A helical surface that mixes lysines and arginines with small nonpolar patches and exposed backbone poses an awkward chemical problem: a partner has to cover the greasy parts while compensating the polar groups it takes out of water. The target here, a response regulator transcription factor from Eggerthellaceae (possibly a single domain of it), presented such a surface to a 93-residue minibinder.

Target sequence: SRDRRGERDLEARVCLAAARYKLSPREQEVLAIWATGHTGAYIEKQLFISKNTVKTHLNHIYAKTKTANREELLELLEALDEQS

Starting binder: MDFLEEYFEFEEKNKERLDELIEEFFGDDEEFWGLPYYLFLMAKAESDEEILEILREFIRRQGGSAEDVERKINDPNGRRRFIDMIRELFRNQ

Every structure and outcome below was predicted by a structural model, and however plausible, none was verified by experiment.

At the start, the binder's first helix laid L4, Y7 and F8 against target N59, H60, A63 and K64. In the following loop, D28 paired with target K51, and E30 hydrogen-bonded to the backbone of target G40. Helix 2 contributed W33, P36, Y37 and Y38, while helix 3 brought F58, R61 and Q62 to the target's K66 to E72 stretch. Each round was made from, and compared with, the best design so far, called the reference.

In round 1, E30N with W33E, the predicted interaction lost much of its strength against the reference. Binder E30 had rested on target W34 and T39, and W33 on target G40, K51, K55 and L58. The variant could not be placed reliably, perhaps because a carboxylate is a poor replacement for a broad aromatic ring.

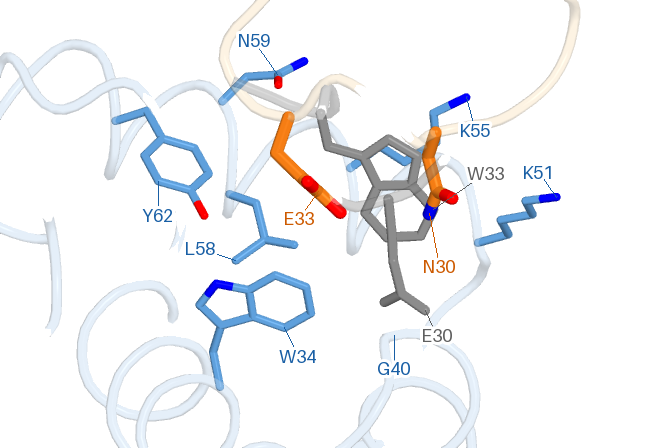
W33E and E30N near target W34, G40, K55 and L58, with old side chains in gray, new ones in orange and target residues in blue. Each close-up shows one of several predicted models, with close polar atoms joined by dashes; the text goes by what most predictions agree on, which may be fewer bonds.

Round 2 tried E30L and R61V, and the computed effect on binding was strongly unfavorable. Binder R61 had hydrogen-bonded to the backbone of target K66 and formed a salt bridge with target E72. Neither leucine nor valine has a side chain capable of such polar bonds, and no dependable complex emerged.

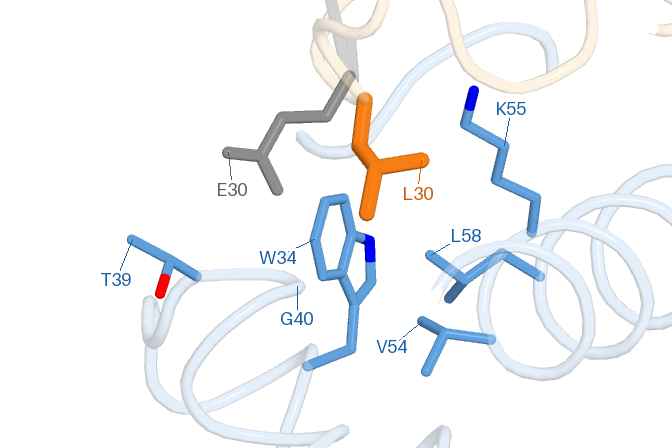
E30L near target W34, T39 and G40.

Under F8Y and E30W, in round 3, the modelled interface became much weaker. Binder Y8 kept target H60 but lost K64. W30 gave up the backbone bond and lay against target G40, K51, V54 and K55, while binder W33 lost the first two of these, suggesting that the tryptophans competed for space.

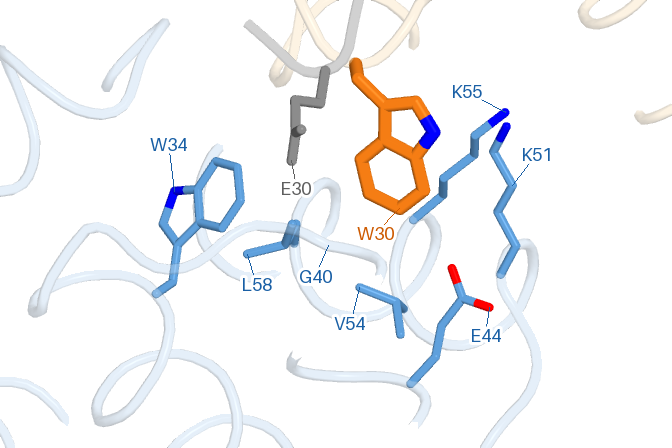
E30W near target G40, K51, V54 and K55.

The round 4 variant, K15E with W33Y, was predicted to bind the target better. Binder position 15, in helix 1, went from grazing target T56 to grazing N52, and the smaller ring at 33 kept target K55 and L58 while releasing G40 and K51. These contacts did not explain the gain, although reversing a positive charge may have suited so basic a site. Both substitutions entered the new reference.

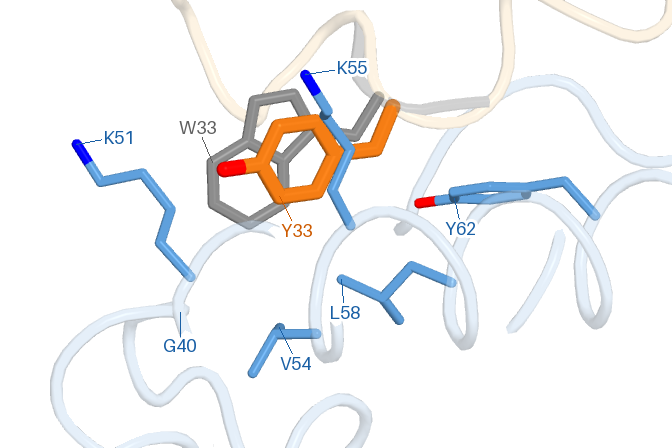
W33Y near target G40, K51, K55 and L58.

For Y33L with Q62Y, in round 5, the interface was expected to bind far worse. Binder position 62 remained marginal. L33 added target W34 and Y62 to its neighbours, but binder Y37 lost target K66 and binder Y38 lost target A68. Broader contact at one position may have come at the expense of the rest of helix 2.

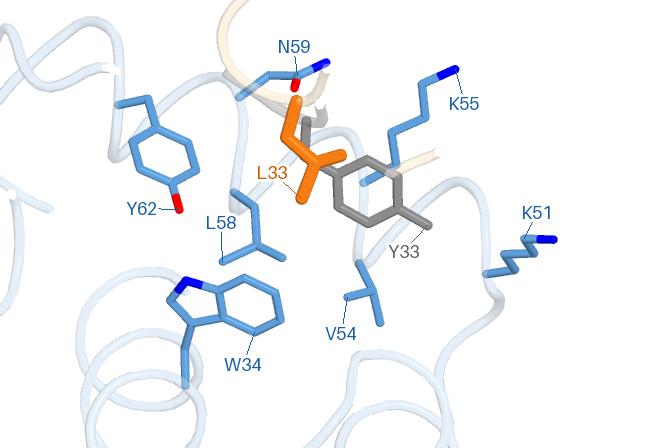
Y33L near target W34, K55, L58 and Y62.

Round 6 tested E30D and P36Y, and the predicted verdict was a loss. Binder D30 kept target W34 and the G40 bond but lacked the salt bridge to target R70 that E30 made in the reference, plausibly because aspartate is one methylene shorter. Binder Y36 touched target K55 as well as N59, the proline's partner.

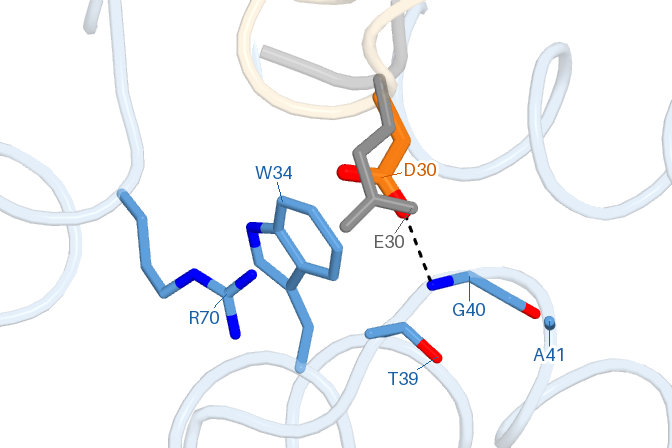
E30D near target W34, G40 and R70.

With D28T and P36V, in round 7, the computed interaction fell far below the reference in strength. No trustworthy pose was found. Threonine could not reproduce binder D28's salt bridge with target K51, and replacing the proline that lay on target N59 may have altered the shape of helix 2.

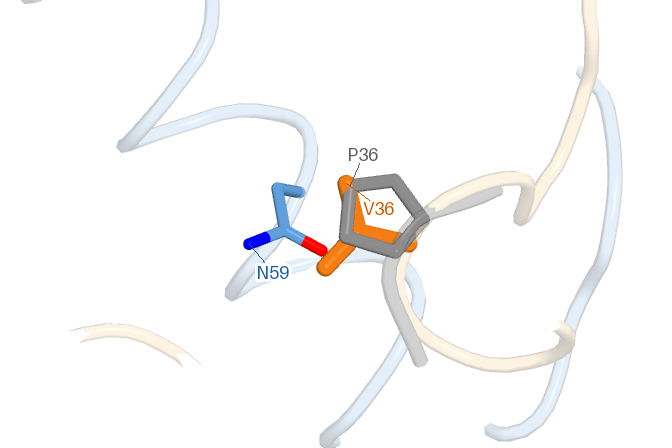
P36V beside target N59, with the variant laid onto the reference pose.

Round 8 combined Y33W and P36T, with a strongly unfavorable predicted effect on binding. The old residues had covered target K55, L58 and N59, whereas the variant's placement was uncertain. Since the starting design had accommodated W33, suspicion fell on the threonine, which is β-branched like valine, though it was not tested alone.

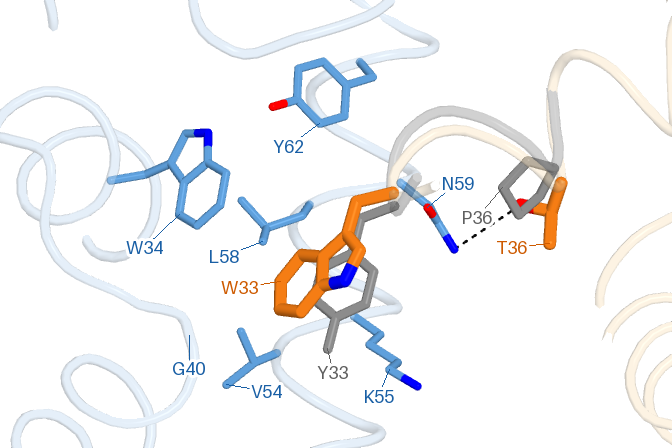
Y33W and P36T near target K55, L58 and N59.

Under L4Y and Y37Q, in round 9, the interface was predicted to become much weaker. Binder Y4 retained the leucine's contacts and bonded to the backbone of target A63. Q37 bonded to the backbone of target Y62 and T67 but left K66. The binder also shifted, and its Y38 lost target A68. New hydrogen bonds need not repay lost packing, since they replace bonds to water.

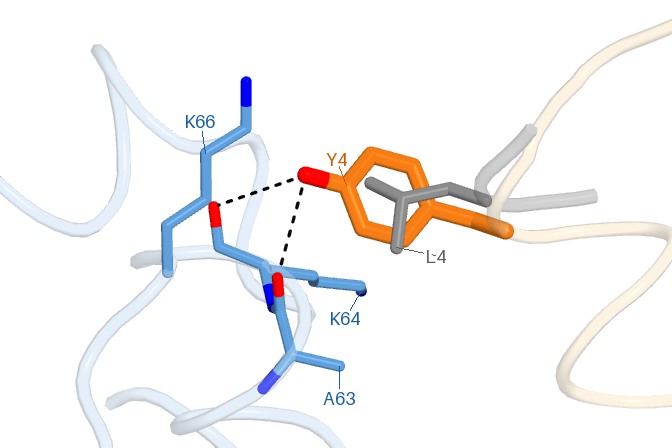
L4Y near target A63, K64 and K66.

The round 10 variant, E30R with G34V, was modelled as binding far worse. Binder R30 held none of the glutamate's contacts, possibly repelled by target R70. In helix 2, where G34 had only brushed target Y62, valine pressed against Y62 and A68. That bulk may have displaced its neighbours: binder Y37 and Y38 lost target K66 and A68, and a salt bridge from binder D19 to target K55 disappeared.

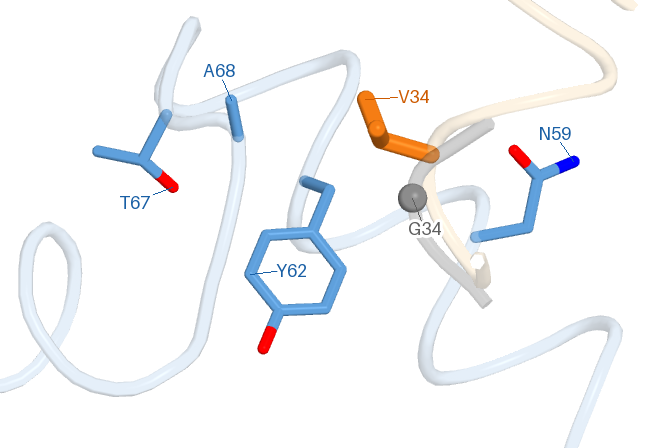
G34V near target Y62, T67 and A68.

For P36H with R61M, in round 11, computed binding at the interface was far poorer. Binder H36 stayed on target N59 and added a backbone hydrogen bond, while target K55 switched from binder D19 to D28. M61 preserved the packing and its own backbone's bond to target N69, but lost the K66 bond and the E72 salt bridge, suggesting that arginine's charged tip mattered.

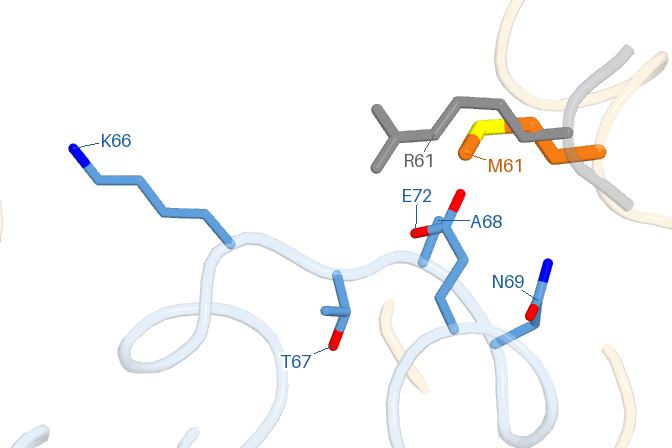
R61M near target K66, A68, N69 and E72.

Round 12 tested L18F and Y37F, and the modelled verdict was a loss. Binder position 18, in helix 1, made no lasting target contact before or after. Without its hydroxyl, the ring at 37 kept target A63 but not K66. Despite some new contacts nearby, binder E30 lost target W34 and G40, and Y38 lost target A68, hinting at a wider rearrangement.

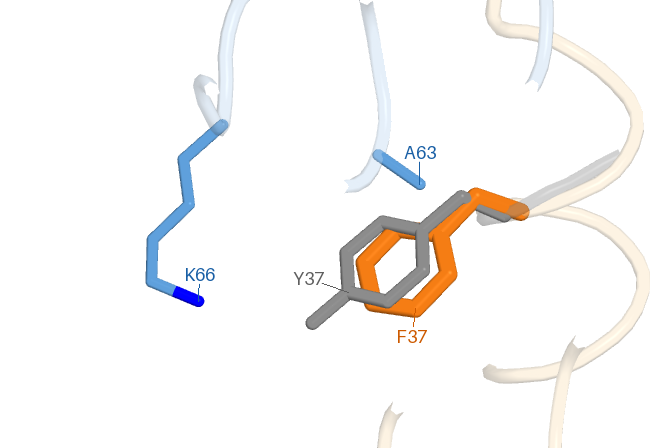
Y37F near target A63 and K66.

With Y7F and Y38S, in round 13, the predicted interaction lost strength against the reference. Binder F7 still lay on target A63 but could not hydrogen-bond to N59, and the small S38 no longer reached target A68. Either loss could have been responsible.

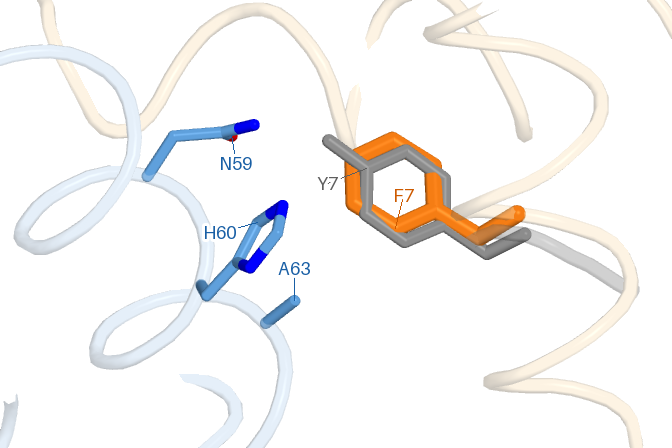
Y7F near target N59, H60 and A63.

Round 14 paired L4D with Y33E, and the expected effect on binding was strongly unfavorable. Binder L4 had covered target A63 and K64, and Y33 had covered target K55 and L58. The variant found no convincing pose. Even beside lysines, these positions apparently called for nonpolar surface more than negative charge.

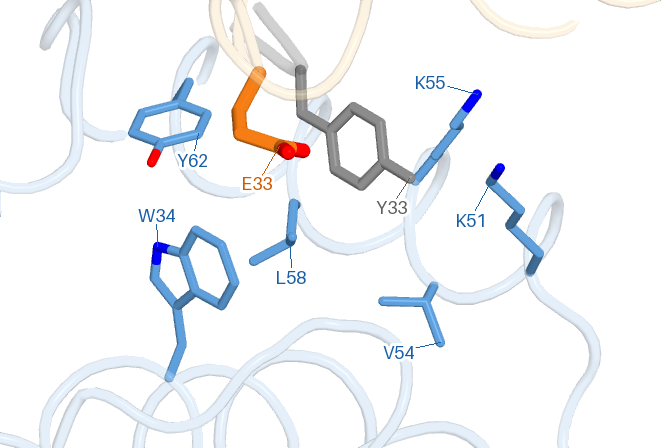
Y33E near target K51, K55, L58 and Y62.

Under L4V and F8H, in round 15, the computed interface became much weaker. Binder L4 and F8 had together covered target H60, A63 and K64. A shorter side chain and a more polar ring probably covered that patch less well, but the pose was too uncertain to tell.

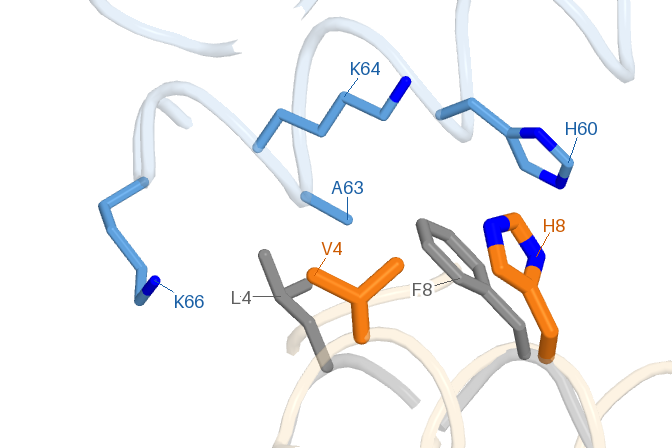
L4V and F8H near target H60, A63 and K64, with the variant laid onto the reference pose.

The round 16 variant, E11L with Y38F, was predicted to bind the target better. In helix 1, binder E11 had hydrogen-bonded to target N59 and H60; leucine simply rested against N59. F38 kept the tyrosine's contact with target A68. The backbone of binder Y33 gained a bond to target N59, while L4 lost target K64 and Y37 lost target K66. Burying fewer polar groups may have helped, though neither substitution was isolated. Both were carried into the reference.

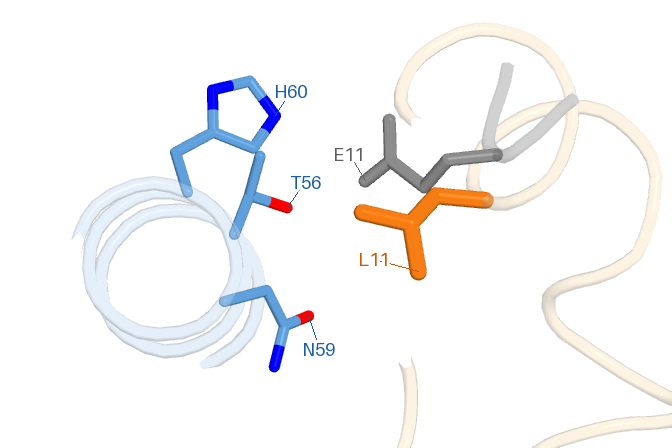
E11L near target T56, N59 and H60.

For L4F with F8K, in round 17, the modelled interface bound far worse. Binder K8 only skimmed target H60, and F4 left target A63 for H60 and K64, the former partners of F8. The pose shifted, and a salt bridge between binder E31 and target R70 broke. A lysine so near target K64 was probably a poor match.

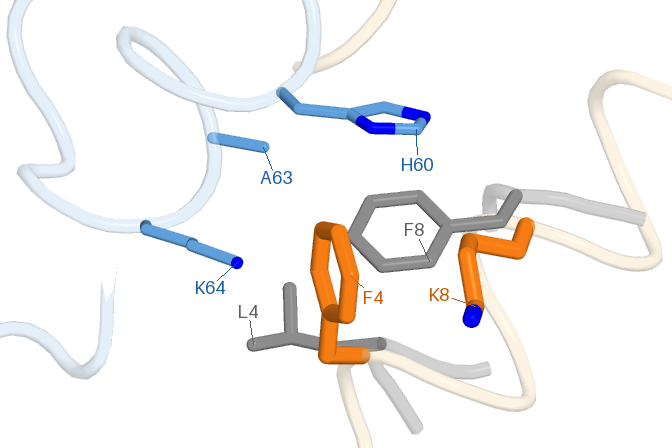
L4F and F8K near target H60, A63 and K64.

Round 18 tested L4F and Y7F, and the predicted verdict was roughly neutral, so the reference stood. Binder F4 kept target A63 and picked up K64 as F8 lost it. F7 stayed on target A63, and because Y7 no longer bonded to target N59 in this reference, its hydroxyl was perhaps dispensable. The tolerance of F4 here pointed to F8K as the likelier problem in round 17.

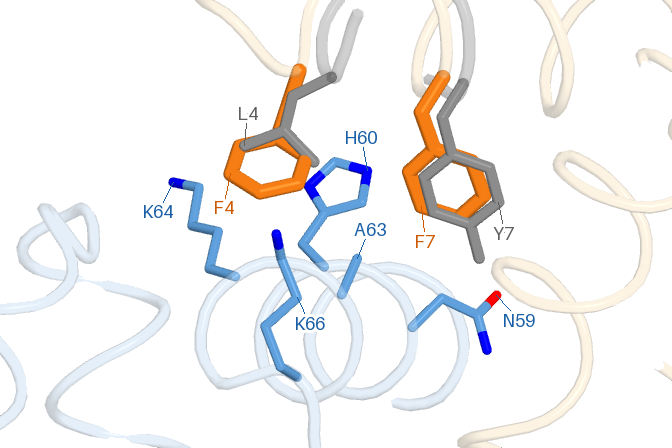
L4F and Y7F near target N59, H60, A63 and K64.

The best design overall was that of round 16, which carried E11L, K15E, W33Y and Y38F. Its interface was modelled with confidence, and it was predicted to bind far better than the start.

Final binder: MDFLEEYFEFLEKNEERLDELIEEFFGDDEEFYGLPYFLFLMAKAESDEEILEILREFIRRQGGSAEDVERKINDPNGRRRFIDMIRELFRNQ

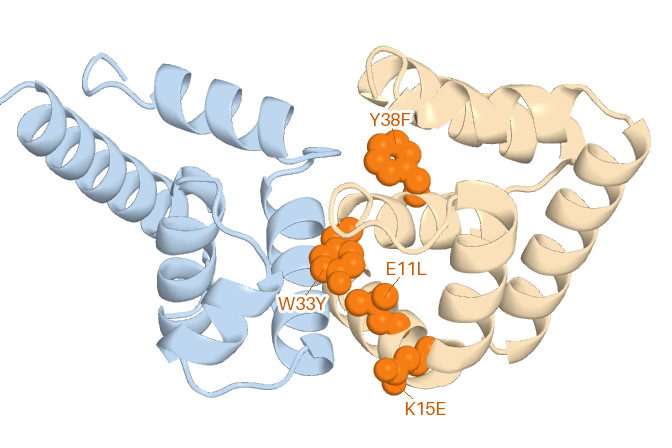
The whole final complex, with the target in pale blue, the binder in pale orange and the side chains that differ from the start as orange spheres.

Because substitutions always came in pairs, the preferences of single positions remained inferences. The predictions favored a nonpolar face on binder helix 1: leucine or phenylalanine at 4 and an aromatic ring at 7 over target A63, phenylalanine at 8 over target H60 and K64, and leucine at 11 against target N59. They also favored tyrosine at 33 across target K55, L58 and Y62, tyrosine at 37 on target A63, and phenylalanine at 38, which shared target A68 with binder F58.

Around this core, the favored design matched the target's polar groups. Binder D19, D28 and E31 paired with target K55, K51 and R70, respectively, while binder E15, E30 and Q62 hydrogen-bonded to target N52, the G40 backbone and N69. Arginine at binder position 61 served both target E72 and the K66 backbone. The predictions disfavored variants that replaced binder E30, P36 or R61, enlarged G34, shrank position 38 to serine, or put a charge at 4, 8 or 33.